# Ranking minibinder mutations against 5-hydroxyisourate hydrolase

Target, 5-hydroxyisourate hydrolase: MSGITTHILDLSRGRPAGGVAVSLARRSGDGWSELGGARTDANGRVPNLLSGDTKASPGTYRLRCETGAYFSSQGVASFHPLVEIVFEVRDGEDYHVPLLVSPFGYTTYRGS

Starting minibinder: SLNLTPLEMVEEYKAFVGRSIEAMRGYGASEDELRKLAAAIAALVESYRAAARSGDEAAIETLAKQVQHARETEPAVLAEYRREVLGA

Modelled complex:
């Protein structure tokens, strides 16, 4: 089980946002170490973005979601070219980080 | 043109996002997920209501774009829902 998941929902359509490219990175010095990437499935969810024996180590993580490309594929003008969510991970916890997108806004929060 | 006052736009937006959240149940959203989504959206709706009351033109313009987009896409969204969730 990975400790880091997302669920991307298209508020403007009332449905999951399928086909959104997502990547995860962990802060490493003054940069980022890429950990994995996937596209959201038809239910707006990604498979495990961490590989191997899969608990996230403590640290600062970045979830990047290519929301501009998603709206562009539908012929919809949108404001944000992408969304990046930076969050802290503590040992022994799972992190669910949903993203609720609209063409001109988004909301994120820690889910369960 | 929407032909709506800012407060009318808020009410239309609120109704639309309420339908959007409820539709997510048909795509497998759990009751806990729906409750958290509803709470997050309630705060957003109230921020637009405050903007409408204060005359925040930039926020009202964003709200108008959201309402217009919802109106333009909802017929296709409903057709997709009927096929994918209801099997029609």
């Amino acid at each position: 089980m990975s400790g880091i998941t997302t669920h991307i929902l298209d508020l403007s359509r009332g449905r999951p946002a399928g086909g959104v490219a997502v990547s995860l990175a962990r802060r490493s010095g003054d940069g980022w170490s890429e950990l994995g990437g996937a596209r959201t499935d038809a239910n707006g969810r990604v498979p495990n973005l961490l590989s191997g024996d899969t608990k996230a180590s403590p640290g600062t993580y970045r979830l990047r979601c290519e929301t501009g490309a998603y709206f562009s594929s539908q012929g919809v003008a949108s404001f944000h070219p992408l969304v990046e969510i930076v969050f802290e991970v503590r040992d022994g916890e799972d992190y669910h980080v949903p993203l609720l997108v609209s063409p001109f806004g988004y909301t994120t929060y820690r889910g369960s | 043109s929407l032909n709506l006052t800012p407060l009318e736009m808020v009410e239309e937006y609120k109704a639309f996002v309420g339908r959007s959240i409820e539709a997510m149940r048909g795509y497998g959203a759990s009751e806990d997920e729906l409750r958290k989504l509803a709470a997050a959206i309630a705060a957003l709706v109230e921020s637009y209501r405050a903007a409408a009351r204060s005359g925040d033109e930039a926020a009202i313009e964003t709200l108008a774009k959201q309402v217009q987009h919802a109106r333009e896409t909802e017929p296709a969204v409903l057709a997709e829902y009927r096929r994918e969730v209801l099997g029609a």

All structures and binding outcomes here are computed predictions, not experimental findings.

## Step 1: M24I

The starting design, our first incumbent, has no reliable pose, so the contacts of its helix 1 residue M24 are unknown. How would M24I fare?

Prediction: Likely on par. The pose stays uncertain, and M24 remains.

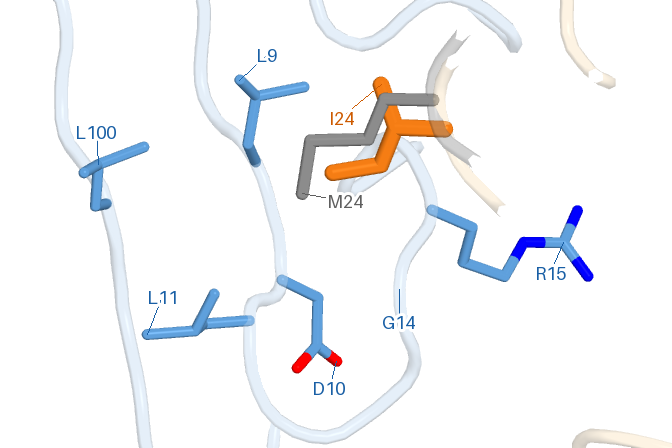
M24I near target L9, D10, L11, G14, R15 and L100, with the old side chain gray, the new one orange and target residues blue. Each close-up shows one of several predicted models, with close polar atoms joined by dashes; only those that persist from model to model count as bonds in the text.

## Step 2: E84Q

Binder E84, on helix 3, has no known partners yet. Does removing its charge with E84Q sacrifice binding strength?

Prediction: No, strength should be preserved. There is still no dependable pose, and the incumbent stays.

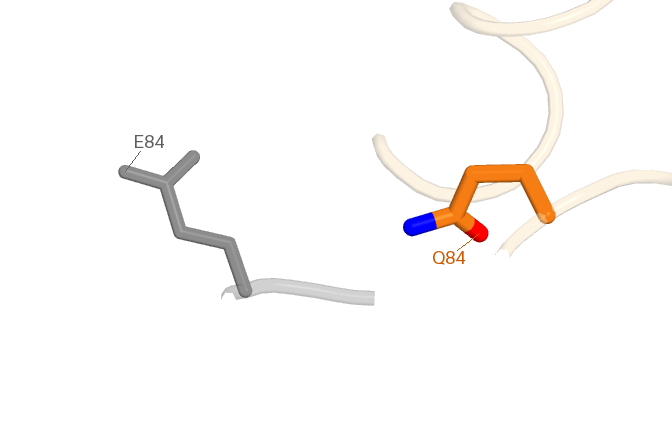
E84Q, with the old binder overlaid on the new pose and no target residue nearby.

## Step 3: E80W

Binder E80, also on helix 3 with unknown contacts, becomes a bulky aromatic. Does E80W improve binding?

Prediction: No, binding likely declines. Without a trustworthy pose the cause is unclear. E80 stays.

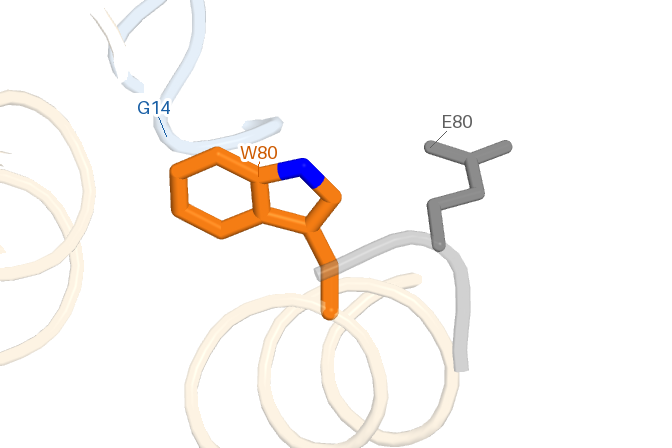
E80W near target G14, with the old binder overlaid on the new pose.

## Step 4: L37V

Binder L37 lies on helix 2, its contacts likewise unresolved. Can we shorten it with L37V without losing binding?

Prediction: Yes, binding should improve. A pose emerges with V37 against target L100, where the smaller hydrophobic group may let the helix settle. L37V carries forward.

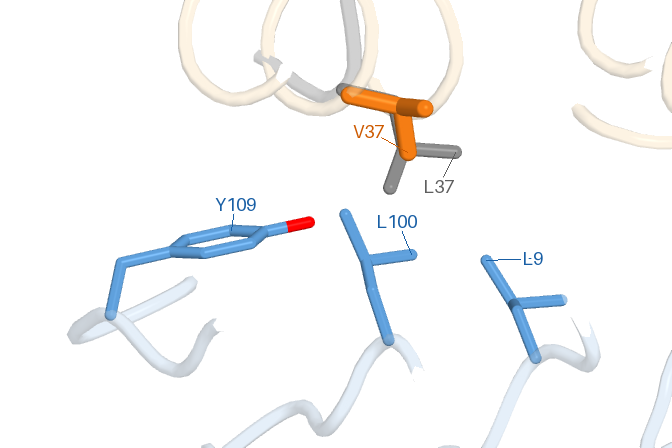
L37V beside target L9, L100 and Y109.

## Step 5: A23R

On binder helix 1, A23 rests against target G14. How would A23R compare with the incumbent?

Prediction: Likely far better. R23 keeps that contact and hydrogen-bonds to the backbone of target S12 and R13. Arginine probably anchors this loop by reaching carbonyls that alanine cannot bond to. A23R is kept.

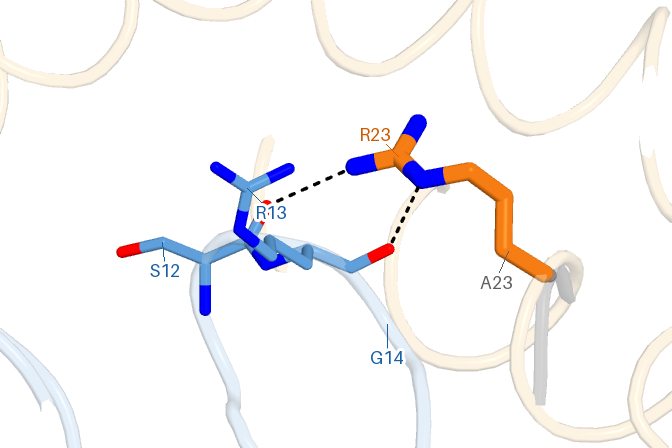
A23R beside target S12, R13 and G14.

## Step 6: L44H

Binder L44, on helix 2, makes no consistent target contact. Does L44H cost binding strength?

Prediction: No, strength likely holds. H44 only grazes target T107, apparently too lightly to matter. The incumbent stands.

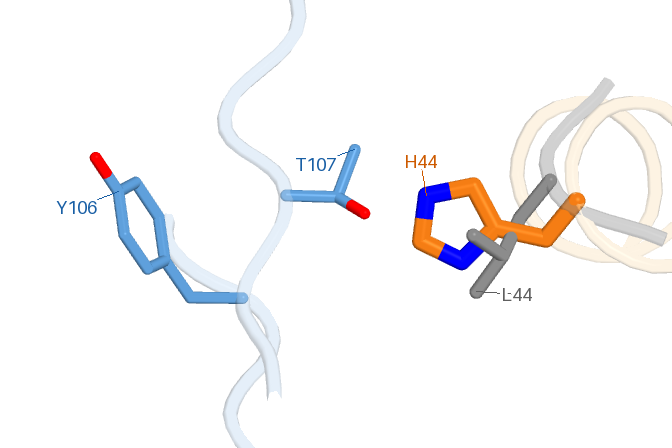
L44H near target Y106 and T107.

## Step 7: V77R

Binder V77, on helix 3, leans on target R13. Does the V77R version bind better?

Prediction: No, modelled binding falls sharply. R77 still meets R13, but the neighboring positive charges probably repel. Binder R23 also loses its bond to target S12, and binder E80 its packing against target R15. V77 stays.

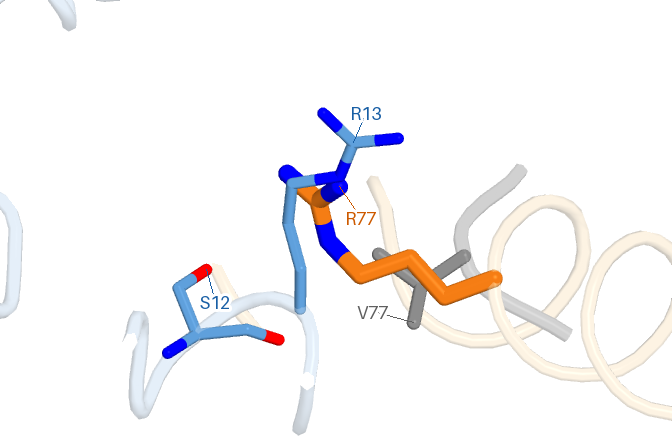
V77R beside target S12 and R13.

## Step 8: E80P

In the incumbent, E80 forms salt bridges with target R13 and R15 and lies against the latter. Is E80P safe to order?

Prediction: No, binding likely drops. Proline hardly reaches R15, and binder R23 loses its bond to target S12, although binder A40 gains contact with target T107. Lost charge pairing is a plausible cause, perhaps alongside strain in helix 3. E80 stays.

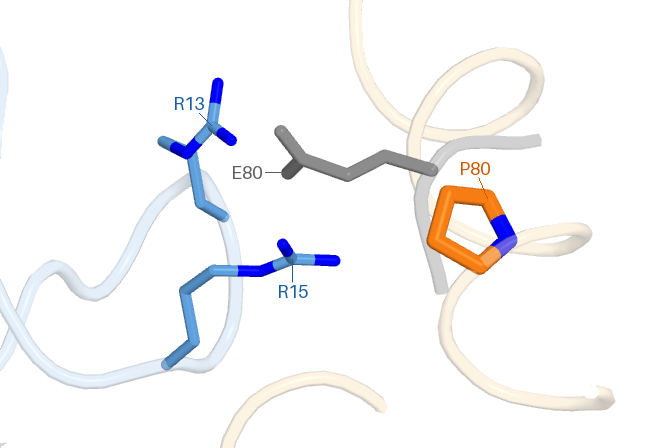
E80P beside target R13 and R15.

## Step 9: Y27Q

Binder Y27, on helix 1, hydrogen-bonds to target R15 and nestles against R15 and P16. How would Y27Q fare?

Prediction: Likely far worse. Q27 merely brushes target G14, R15 and P16. Binder R23 loses its bond to target S12, while binder I41 and E80 lose packing against target L11 and R15, respectively. The ring seems to brace the wider interface, and it stays.

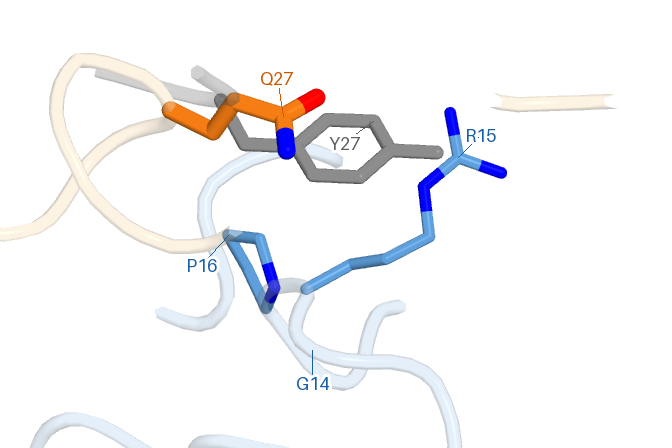
Y27Q beside target G14, R15 and P16.

## Step 10: Q66E

Binder Q66, on helix 3, hydrogen-bonds to target S102 and touches F104. Does Q66E sacrifice strength?

Prediction: No, strength should improve. E66 keeps both contacts and adds hydrogen bonds to the backbone of target F104 and G105. With two accepting oxygens, a carboxylate probably suits those NH groups better than an amide. Q66E joins the incumbent.

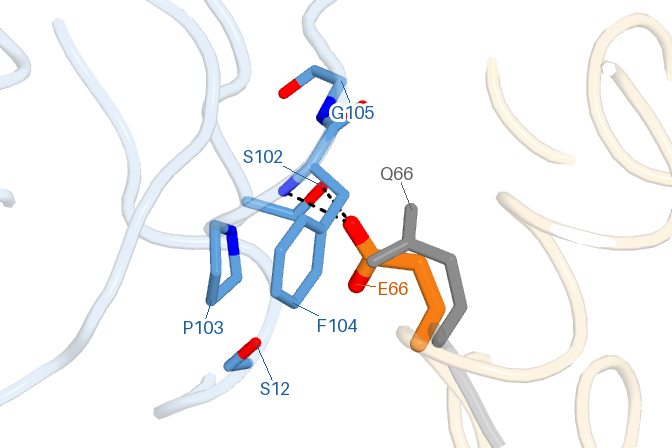
Q66E among target S12, S102, P103, F104 and G105.

## Step 11: K36E

Binder K36, on helix 2, lies against target Y109 and hydrogen-bonds to S112. Does reversing its charge with K36E improve binding?

Prediction: Yes, binding likely improves. E36 retains those contacts, adding packing with target G111 and a hydrogen bond to the S112 backbone. An acceptor may hold the target's tail better than lysine does. K36E carries forward.

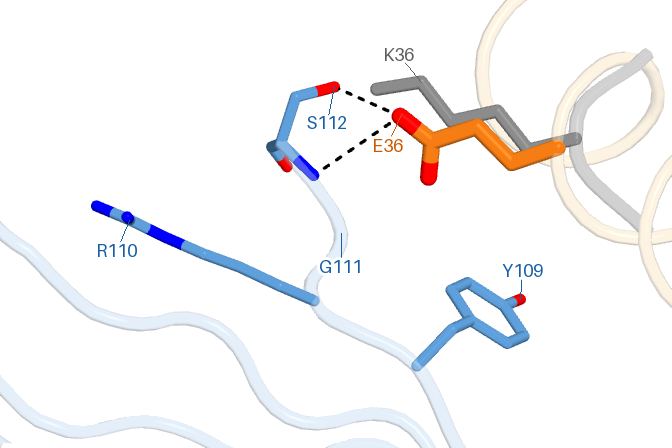
K36E beside target Y109, R110, G111 and S112.

## Step 12: E36W and E66D

Binder E36 contacts target Y109, G111 and S112, while binder E66 bonds to target S102, F104 and G105. Can we order E36W with E66D without losing binding?

Prediction: No, binding likely drops steeply. W36 spreads over target P98 to L100 and T107 to Y109 but loses the S112 bonds. The shorter D66 only skims F104, and contacts shift elsewhere too. Lost hydrogen bonds may explain the fall, though neither mutation can be blamed alone. Both are dropped.

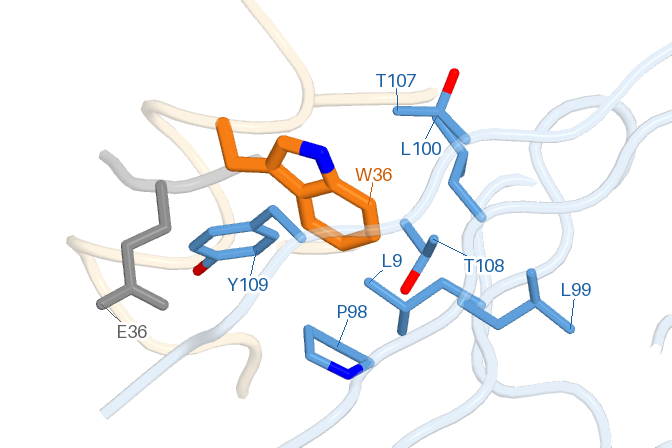
E36W among target L9, P98 to L100 and T107 to Y109.

## Step 13: E36D

Binder E36 bonds to target S112 and touches Y109 and G111. How would the shorter acid of E36D fare?

Prediction: Likely on par. D36 gives up G111 but keeps Y109 and the S112 bonds, suggesting that these matter more than length. E36 remains.

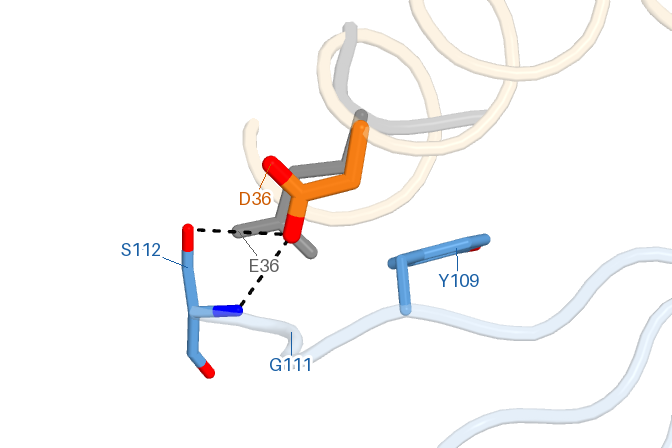
E36D beside target Y109, G111 and S112.

## Step 14: K65A

Binder K65, on helix 3, sits against target F104. Does K65A sacrifice strength?

Prediction: No, strength should be preserved. Alanine still meets F104, so lysine's length and charge look dispensable. The incumbent is unchanged.

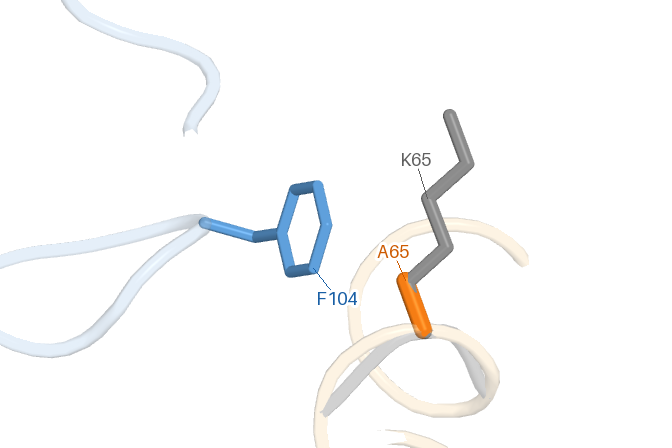
K65A beside target F104.

## Step 15: V17L and I41L

Binder V17, on helix 1, touches target L11, and binder I41, on helix 2, touches both L11 and L100. Do V17L and I41L together improve binding?

Prediction: Yes, binding should improve. L41 keeps both partners, while L17 scarcely reaches L11. Binder H69 gains a hydrogen bond to target S12, and binder S20 stops packing against L11. Subtle repacking may be responsible, but the credit cannot be divided. Both carry forward.

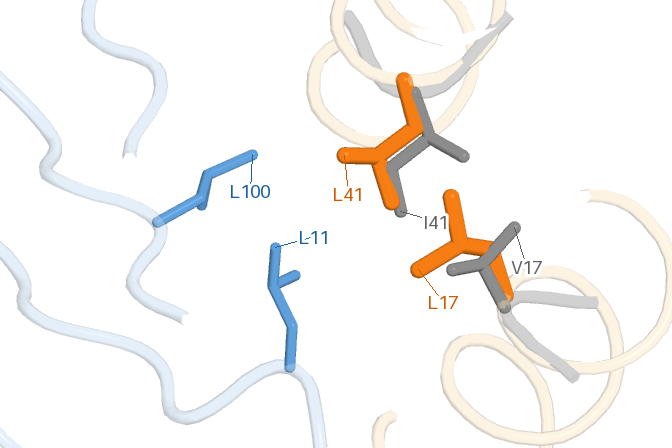
I41L and V17L near target L11 and L100.

## Step 16: Y13S and E80K

Binder Y13, on helix 1, grazes target S102, and binder E80 pairs with target R13 and R15. Is Y13S with E80K safe to order?

Prediction: No, binding likely drops sharply, and no reliable pose remains. Repulsion between K80 and the arginines would fit the other losses at this position, but Y13S may contribute. Neither is kept.

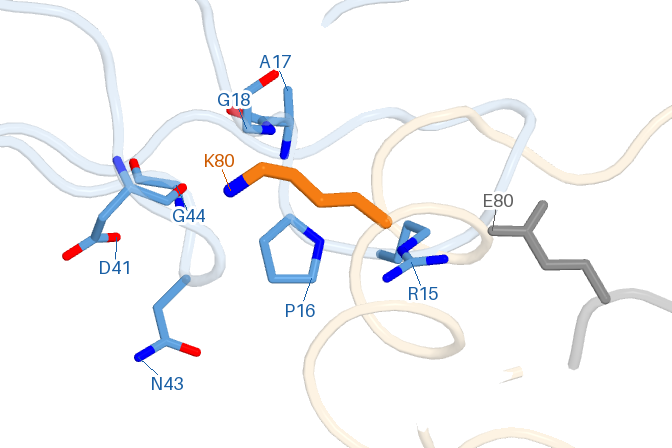
E80K overlaid on the earlier design's pose, near target residues including R15, P16 and D41.

## Step 17: E36L

Binder E36 lies along target Y109, G111 and S112, hydrogen-bonding to the last. How would the hydrophobic E36L fare?

Prediction: Likely worse. L36 retains only Y109, and binder T62 loses contact with target F104. Leucine's inability to bond to S112, as both acids do, is the probable cause. E36 stays.

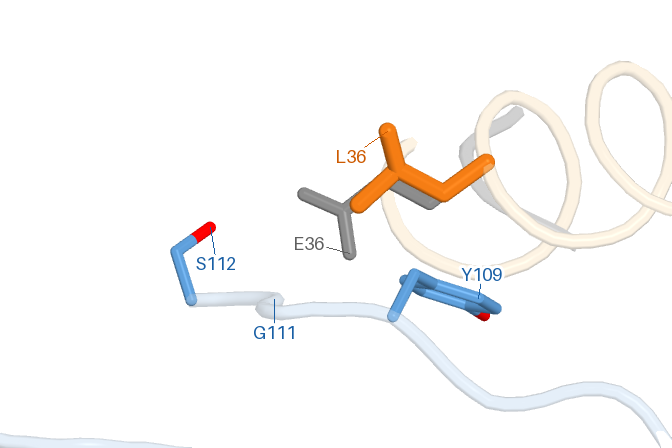
E36L beside target Y109, G111 and S112.

## Step 18: A88Q

A88, in the binder's terminal loop, has no lasting target contact. Does A88Q cost strength?

Prediction: No, strength should hold, presumably because Q88 finds no stable partner either. The incumbent stands.

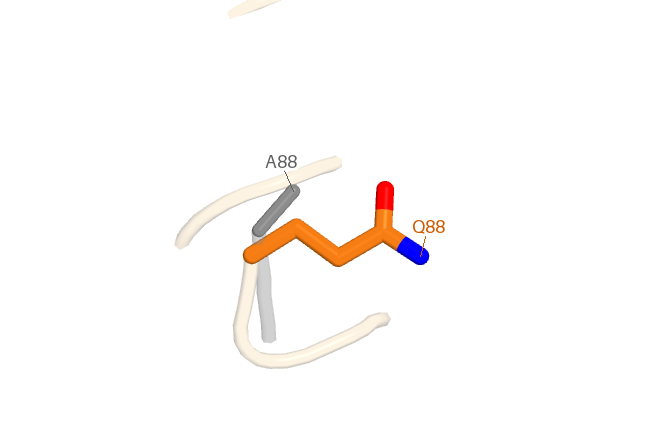
A88Q, with no target residue close enough to show.

## What the predictions favor

The best design carries V17L, A23R, K36E, L37V, I41L and Q66E. It has a confidently modelled interface and is predicted to bind far better than the start.

Best design: SLNLTPLEMVEEYKAFLGRSIERMRGYGASEDELREVAAALAALVESYRAAARSGDEAAIETLAKEVQHARETEPAVLAEYRREVLGA

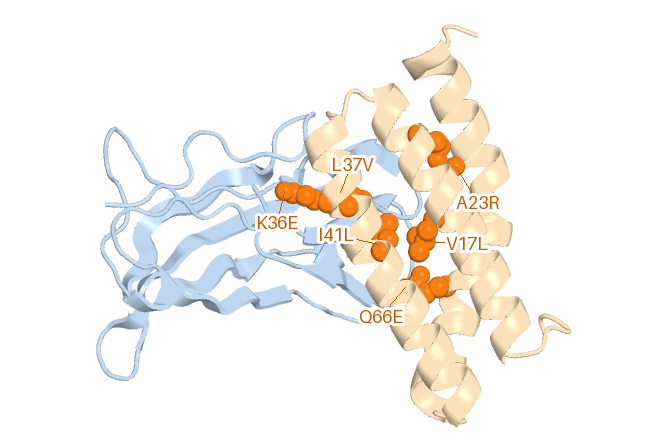
The final complex, with the target pale blue, the binder pale orange and side chains that differ from the start as orange spheres.

The predictions favor side chains that hydrogen-bond to the target's exposed backbone: arginine at binder position 23 for target S12 and R13, glutamate at 66 for target F104 and G105, and either acid at 36 for target S112.

They also favor hydrophobic cover for target L11 and L100, supplied by binder M24, V37 and L41. Around target R13 and R15, the preferred binder residues are tyrosine at 27, a compact uncharged side chain at 77 and an acid at 80.

Avoid positive charge facing those arginines, proline or tryptophan at 80, loss of the ring at 27, and trading the hydrogen bonds at 36 for hydrophobic bulk. Binder positions 44, 65 and 88 appear tolerant of the mutations tried.